The target is an unannotated protein from an Actinomycetes bacterium, and the sequence used here may be only one domain of it. The binder is a minibinder of 83 residues, built from two helices and three strands.

Target sequence: MIGLGFEPEPALRAIETFGGTERRFELHGERRGVKVYDDFAHHPTEVAAALAAARAVVGDGKLITVFQPHLYSRTRLMHKEFAQALSVSDQVVVLDIYAAREDPEPGVTGVMVSDSFENQAQVHYVPLWDDAPAVAASLAGEGDFIITMGCGDVYRMVPALLTALES
Starting binder sequence: MSAKERLVMRRYRRAMRTLKRRGISLKDIKSVEVVFAKNGAVLLVFRLKKTGRQVTMNLKGADRRVGRRVARLARARVRRANQ

Computed backbone of the complex, before any changes:
Amino acid sequence: MIGLGFEPEPALRAIETFGGTERRFELHGERRGVKVYDDFAHHPTEVAAALAAARAVVGDGKLITVFQPHLYSRTRLMHKEFAQALSVSDQVVVLDIYAAREDPEPGVTGVMVSDSFENQAQVHYVPLWDDAPAVAASLAGEGDFIITMGCGDVYRMVPALLTALES
Amino acid sequence: MSAKERLVMRRYRRAMRTLKRRGISLKDIKSVEVVFAKNGAVLLVFRLKKTGRQVTMNLKGADRRVGRRVARLARARVRRANQ
Repeated sequence: MIGLGFEPEPALRAIETFGGTERRFELHGERRGVKVYDDFAHHPTEVAAALAAARAVVGDGKLITVFQPHLYSRTRLMHKEFAQALSVSDQVVVLDIYAAREDPEPGVTGVMVSDSFENQAQVHYVPLWDDAPAVAASLAGEGDFIITMGCGDVYRMVPALLTALES
Repeated sequence: MSAKERLVMRRYRRAMRTLKRRGISLKDIKSVEVVFAKNGAVLLVFRLKKTGRQVTMNLKGADRRVGRRVARLARARVRRANQ
């Protein structure tokens, strides 16, 4: 049947999903007509859902996603699925993996995600964190979105993205 | 070479060591492009042989002249590695 009821469970689930509303397609600022968002998505299904929502909102603008893969093990297992989900974006900046508490795995890097894109013109692997704001800003113009994505510390890049857009 | 140019070159070399640790050697690189972005950034873009994939770095502190010089040196190193 329909889910139009006023059941408390759907409302509570929506509140819990927002997790205090932070880092869920969260707008942080706008510079030179470019909006900068952050999203906590860190699994391919979450990435796909977040980018579908972003695509609906950005309209005719470009969607530039700054993606930080989370965990070496997840990246090794899911790099193809990440690339497919991220391909909704017009441009993607792929960062190095956020290890959390995992030890590095030989041969497992953000390159595995970037290498899995079918359209290589839409992806940039940027191994140095401090380089990514300038790279992402160079891809964006008026009407475009930049979205930081991942459950690690990628959200800390937002101030540098806003600064890079001001030049 | 000025002190500024030496700093940019040191950062470039460090970035290249990072790429090597990530499994990308000079032999994997097809071409090197320098991009002068409208936000003032000087970017170095490597395209990989196998897939055409892009690896991009920001040459922090570089102006156009230094950017072109680093790109020229990077191309020379890539050419030597691919002999």

The site on the target is a mixed surface. A strand, V123 to Y125, runs through it, and the loop residues P127 and L128 follow close behind. Helical residues lie around these, among them S114, D115, Q120, A134, V135 and S138. The site also carries several acids: D96, D115, D130 and D131. The starting binder meets it mainly with helix 1 and strand 3. In strand 3, the binder's Q54 and T56 pair backbone to backbone with the target's Y125.

Nothing here was tested at the bench: the structures and every effect on binding are a model's predictions. Each mutant below carries one mutation and is compared with the working design, meaning the best binder so far. A mutation joins the working design only if the mutant is predicted to bind better.

Problem: K60 sits in a loop of the binder, just after strand 3. What happens when its long, positively charged side chain becomes a greasy one, K60L?

Solution: K60L is predicted to be severely damaging, so the working design keeps K60. The contacts do not explain this well, because K60 has no lasting contact with the target, and the model finds no reliable placement for the mutant. One possible reason is the lost positive charge, since this site is rich in acids.

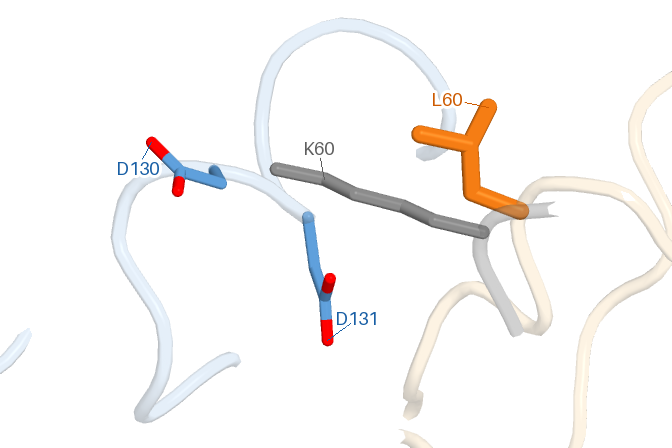
K60L, with the old side chain in gray, the new one in orange and the target's D130 and D131 in blue. The close-ups each come from a single predicted structure, whose polar contacts are dashed; some don't hold up in repeat predictions, and the text doesn't count them.

Problem: Q54 lies in strand 3 of the binder, in the middle of the interface. Can a large aromatic ring take the place of this mid-sized polar side chain, as in Q54W?

Solution: Q54W underperforms by a wide margin in silico, and Q54 stays. In the working design, the Q54 side chain hydrogen-bonds to the backbone of the target's Q120 and V123 and rests against H124, while its own backbone pairs with Y125. With tryptophan, the model no longer settles on a dependable pose, so there are no new contacts to compare. The likeliest culprit is sheer size in a spot that held a smaller residue.

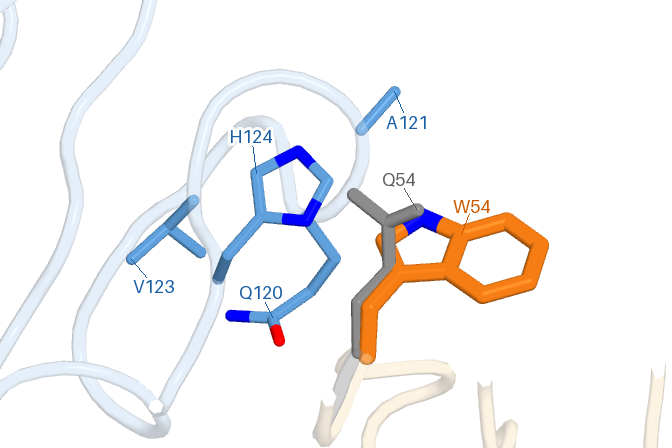
Q54W beside the target's Q120, A121, V123 and H124.

Problem: R22 is on helix 1 of the binder, facing an acidic part of the site. What does R22H do, swapping a long charged side chain for a shorter aromatic one?

Solution: R22H is predicted to improve binding, and H22 enters the working design. R22 had a salt bridge with the target's D96 and lay against it. H22 gives up the salt bridge but still touches D96, and it adds contact with P127 and a hydrogen bond to Y125. Nearby, the binder's R14 now reaches L128 and D131, and T18 reaches P127. A plausible reading is that a ring able to both pack and hydrogen-bond suits this mixed patch better than charge alone.

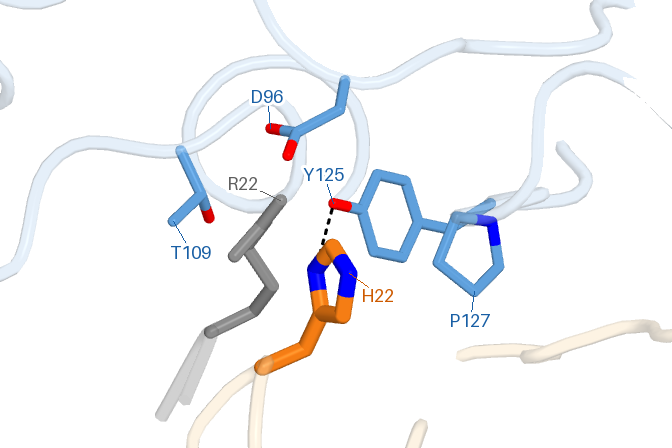
R22H with the target's D96, T109, Y125 and P127.

Problem: M57 is in strand 3 of the binder, near the edge of the contact area. Does it matter if this flexible side chain becomes a branched, stiffer one of similar greasiness, M57I?

Solution: M57I is predicted to impair binding, so M57 remains. The residue itself does little in either form: methionine grazes the target's P127 and D131, and isoleucine grazes only D131. The clearer losses are at its neighbors, where the binder's T56 drops its hydrogen bond to H124 and N58 no longer rests on A134. The change of side-chain shape may disturb the strand, though that is an inference.

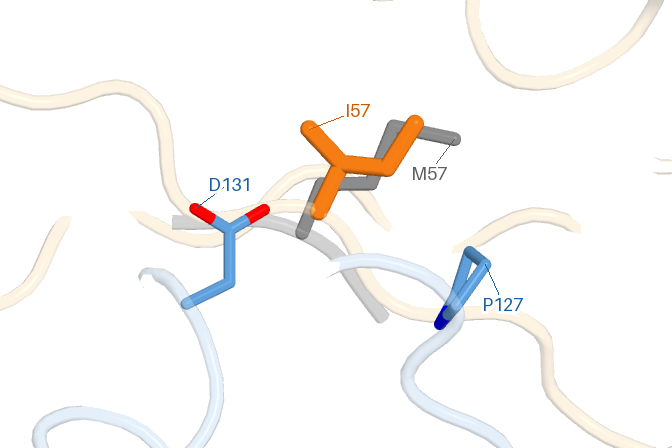
M57I near the target's P127 and D131.

Problem: V55, also in strand 3 of the binder, is a small greasy residue. Would a slightly larger one, V55L, fill the space better?

Solution: No; V55L is predicted to impair binding strongly, and the working design is unchanged. Valine and leucine touch the same two target residues, Y125 and P127, so the direct contacts give no hint of trouble. Around them, however, the binder's R14 loses L128, Q54 loses its hydrogen bond to the backbone of Q120, and T56 loses the one to H124. Perhaps the extra bulk pushes the surrounding contacts out of register.

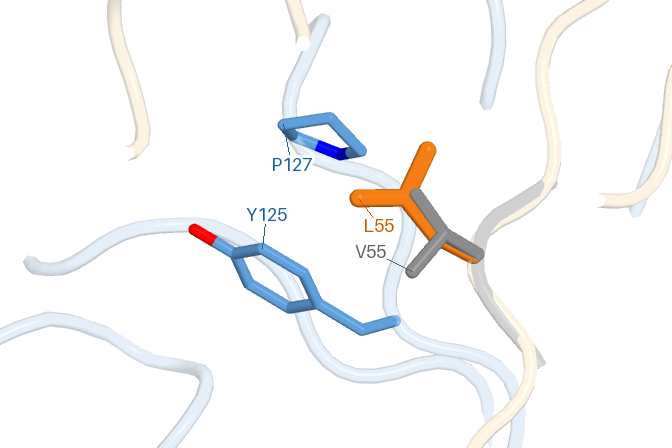
V55L against the target's Y125 and P127.

Problem: N58 stands near the end of strand 3 in the binder. What does N58Y bring, replacing a small polar side chain with a large aromatic one that still carries a polar group?

Solution: N58Y outperforms the working design in silico and becomes part of it. The listed contacts at this position are the same before and after: a hydrogen bond from the binder's backbone to the target's D131, and packing on D131 and A134. The gain may come from the larger ring covering more of that same surface. The binder's R53 also shifts, trading its salt bridge with D115 and its contact with V111 for hydrogen bonds to the backbone of S114 and F117 and contact with Q120. Whether that shift helps cannot be told from this mutant.

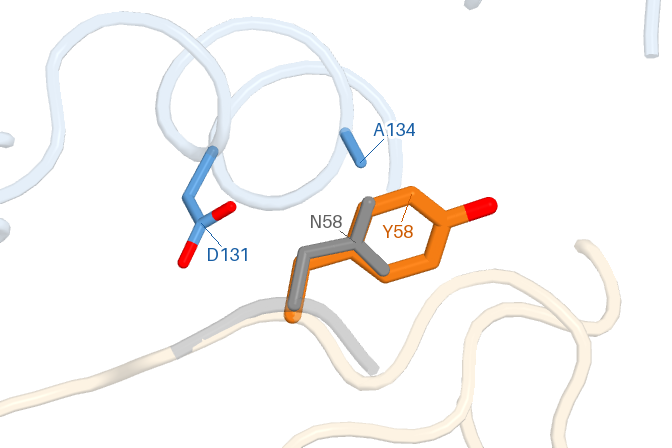
N58Y by the target's D131 and A134.

Problem: Return to M57 in strand 3, now with Y58 beside it. How does a negative charge fare there, in M57E?

Solution: M57E is predicted to impair binding, and methionine is kept again. Where M57 lightly touched P127 and D131, E57 places a negative charge close to the target's negative D131, and repulsion is the natural suspect. Other changes go both ways: the binder's R53 regains its salt bridge with D115 and L43 gains contact with V135, but H22 loses its contact with D96. The gains evidently do not make up the difference.

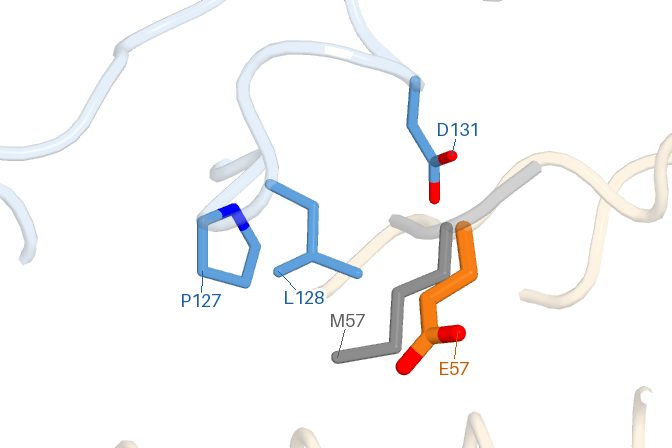
M57E near the target's P127, L128 and D131.

Problem: L48 is in strand 2 of the binder, at the margin of the interface. What if this greasy residue becomes a long, positively charged one, L48K?

Solution: L48K is predicted to be advantageous, and K48 is carried forward. L48 made only glancing contact with the target's V111 and D115. K48 forms a salt bridge with D115, so an idle greasy side chain becomes one with a matching charge. The binder's R53 loses its contacts with S114, including a hydrogen bond to the backbone there, yet the mutant still comes out ahead.

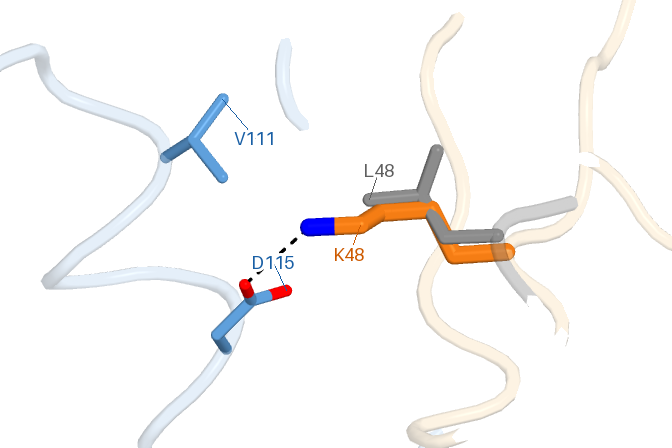
L48K near the target's V111 and D115.

Problem: A37 lies in strand 1 of the binder and has one of the smallest side chains available. Is there room for a larger greasy one, A37L?

Solution: A37L is predicted to be severely damaging, so A37 stays. Alanine rests against the target's S138. With leucine, the model cannot place the binder with any confidence, so the new side chain has no contacts to describe. The simplest inference is that this close approach tolerates only a small residue.

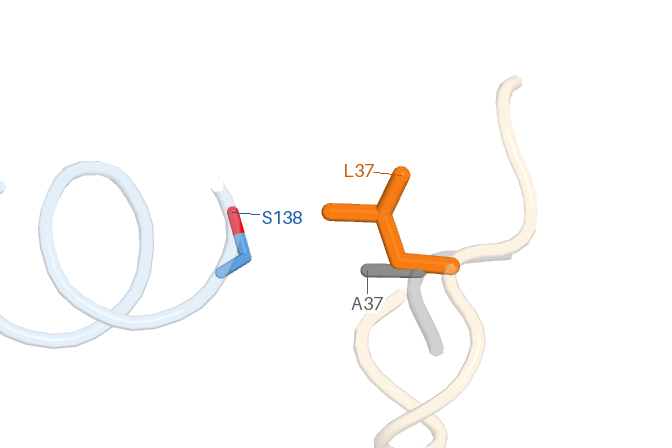
A37L by the target's S138.

Problem: R53 opens strand 3 of the binder and has changed partners more than once. What follows if the long charged side chain is cut down to a short polar one, R53T?

Solution: R53T is predicted to improve binding, and T53 joins the working design. R53 was hydrogen-bonded to the backbone of the target's F117 and lay on Q120 and V123. T53 instead rests on S114 and hydrogen-bonds to D115 and Q120. The binder's T56 gains contact with H124, while M57 gives up P127. It may be that a short polar group fits here more neatly, with K48 already supplying a positive charge to D115.

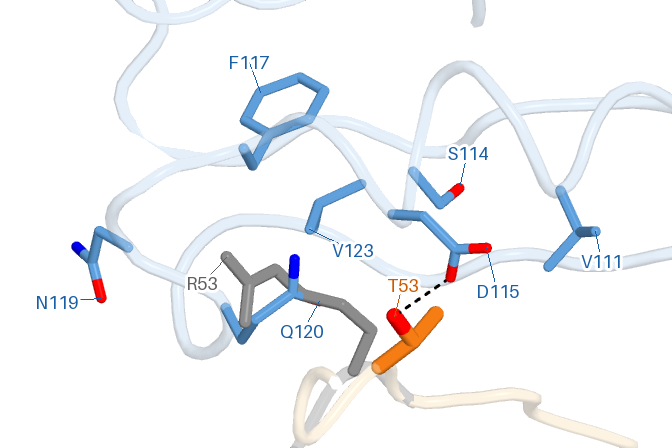
R53T among the target's V111, S114, D115, F117, N119, Q120 and V123.

Problem: Q54 in strand 3 comes up again, this time with a side chain of nearly the same size but a negative charge. How does Q54E compare?

Solution: Q54E is predicted to be tolerated, performing about as well as the working design, which keeps Q54. The glutamine's hydrogen bonds to the backbone of Q120 and V123 disappear, and E54 hydrogen-bonds to the target's H124 instead. The pairing with Y125 is untouched, since it belongs to the backbone. The binder's T56 loses its contacts with H124, but R14 gains a salt bridge with D131. Losses and gains seem roughly to cancel.

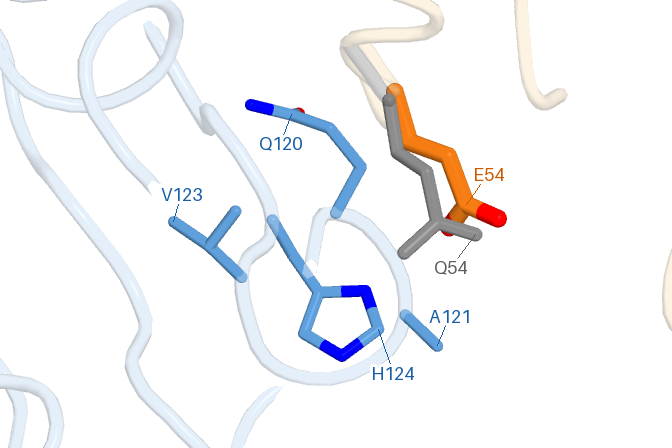
Q54E with the target's Q120, A121, V123 and H124.

Problem: What if the same position loses its polar group altogether but keeps a moderate size, as in Q54L?

Solution: Q54L is also predicted to be tolerated, with no real change, and Q54 stays. Leucine drops the side chain's hydrogen bonds and its contact with the target's H124, leaving only the backbone pairing with Y125. Losing those side-chain bonds therefore appears to cost little. That fits the idea that size was the trouble with tryptophan, because both mid-sized replacements hold up.

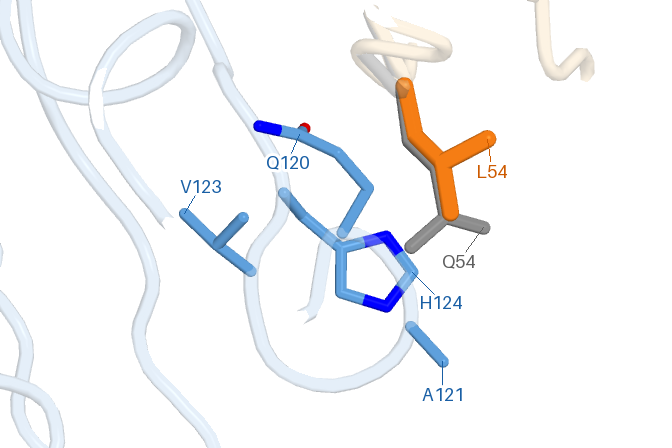
Q54L with the target's Q120, A121, V123 and H124.

Problem: T18 sits on helix 1 of the binder, over a greasy part of the site. Does a much larger aromatic side chain, T18W, take better advantage of it?

Solution: T18W performs on a par with the working design in silico, so T18 is retained. Threonine and tryptophan both pack on the target's P127 and L128. Meanwhile, the binder's H22 loses its hydrogen bond to Y125 and its contact with P127, and V55 loses P127 too. Any benefit from the larger ring may be offset by what it displaces.

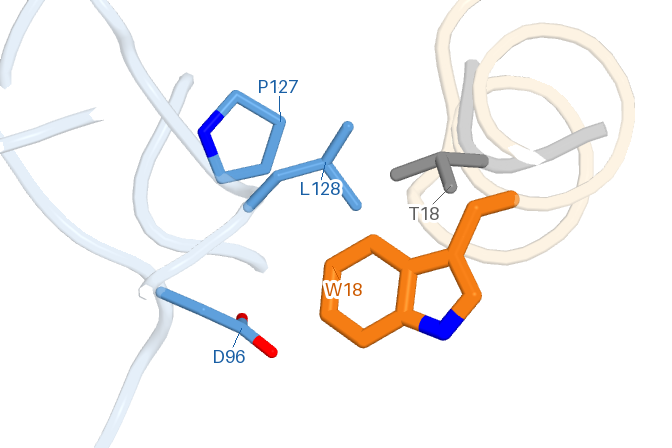
T18W with the target's D96, P127 and L128.

Problem: I24 is in the loop after helix 1 of the binder. What changes when one greasy residue is exchanged for another of equal size but different shape, I24L?

Solution: I24L is predicted to be neutral, and I24 stays. Isoleucine packs on the target's Y125, whereas leucine keeps no lasting contact. The binder also loses R11's salt bridge with D131, H22's hydrogen bond to Y125 and V55's contact with P127, gaining only L19 against L128. On contacts alone one would expect a penalty, so the result is not explained by them.

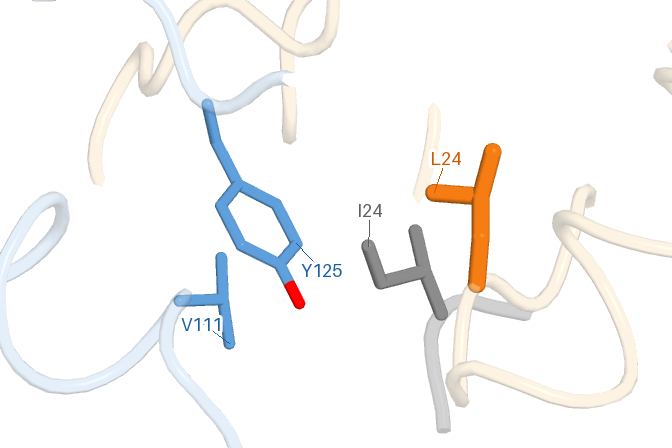
I24L near the target's V111 and Y125.

Problem: V78 is on helix 2 of the binder, away from the target. Can a slightly larger greasy residue there, V78I, make itself felt?

Solution: V78I is predicted to leave binding essentially as it was, and V78 is kept. Neither side chain has a lasting contact with the target. Elsewhere, the binder's R14 picks up a salt bridge with D131 and I24 lets go of Y125. A small greasy swap far from the site has little direct means of affecting binding.

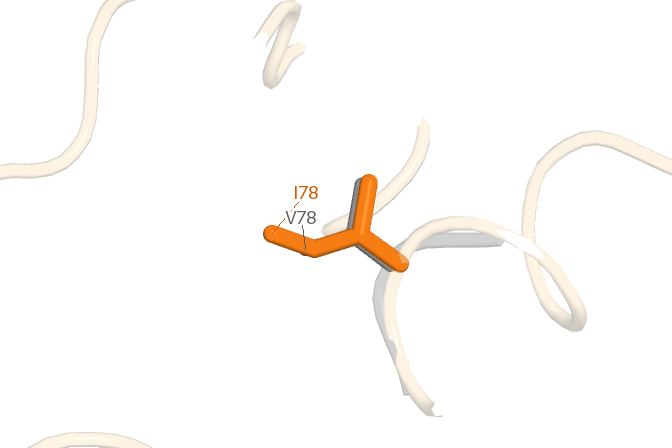
V78I on the binder's second helix, with no target residue close enough to be drawn.

Problem: R14 is on helix 1 of the binder, near both acids and a greasy loop. What does it cost or gain to give up the charge, in R14L?

Solution: R14L is predicted to make no appreciable difference, so R14 remains. Arginine has a salt bridge with the target's D130; leucine packs on L128 instead, and the binder's M57 regains P127. One kind of contact seems to stand in for the other, as this spot borders both kinds of surface.

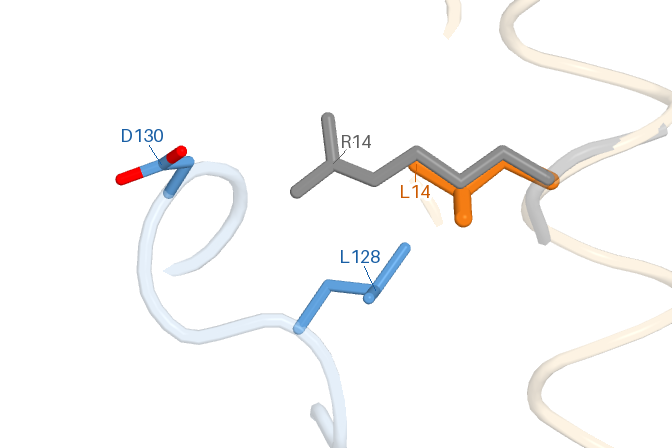
R14L between the target's L128 and D130.

Problem: L43 is in strand 2 of the binder, beside a helix of the target. Would a polar aromatic residue, L43H, make more of the position?

Solution: L43H comes out level with the working design in silico, and L43 stays. Leucine barely brushes the target's V135 and S138. Histidine packs on A134, V135 and S138 and hydrogen-bonds to S138, a fuller set of contacts that brings no predicted gain. The contacts do not say why; it is a reminder that more of them need not mean tighter predicted binding.

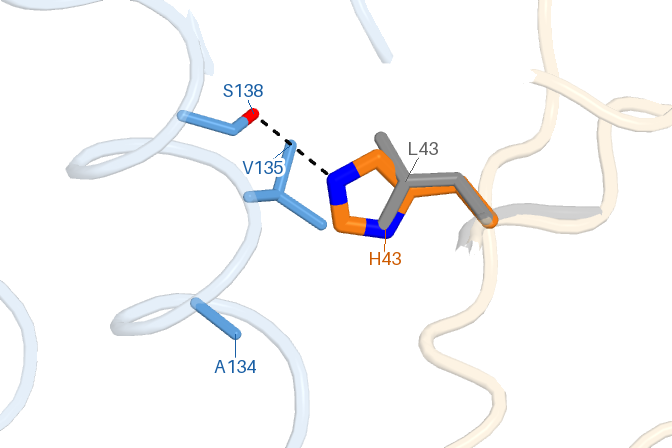
L43H by the target's A134, V135 and S138.

The best design is therefore the starting binder with R22H + N58Y + L48K + R53T, and it is predicted to bind far better than the start.

Final binder sequence: MSAKERLVMRRYRRAMRTLKRHGISLKDIKSVEVVFAKNGAVLLVFRKKKTGTQVTMYLKGADRRVGRRVARLARARVRRANQ

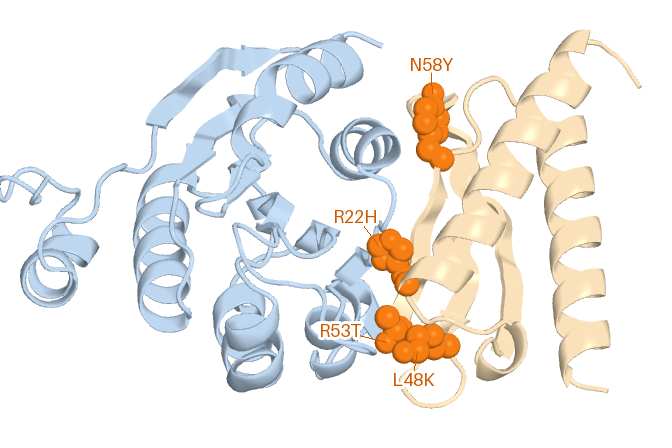
The whole final complex, with the target in pale blue, the binder in pale orange and the side chains that differ from the start as orange spheres.

What does this target want from a binder? The predictions favor a strand 3 that pairs with the target's Y125 through the backbone of Q54 and T56. Within that strand, position 53 favors a short polar residue, 55 favors valine over leucine, and 58 favors a large aromatic one. Position 57 is best left as methionine: isoleucine and glutamate both lose ground, the latter probably through its charge near D131. Position 54 accepts glutamine, glutamate or leucine, but not tryptophan.

On helix 1, position 22 favors histidine, which can meet D96, P127 and Y125 together. In strand 2, position 48 favors a positive charge opposite D115. Positions 14, 18, 24 and 43 touch the target yet accept the swaps tried, so they look like poor places to expect large gains.

Above all, the predictions advise against added bulk at 37, 54 and 55, and against trading K60 for leucine, even though its contacts do not show why. Positive charge is not a cure-all on this acidic site either: it helps at 48, but the arginines at 22 and 53 are both improved upon by smaller side chains that hydrogen-bond.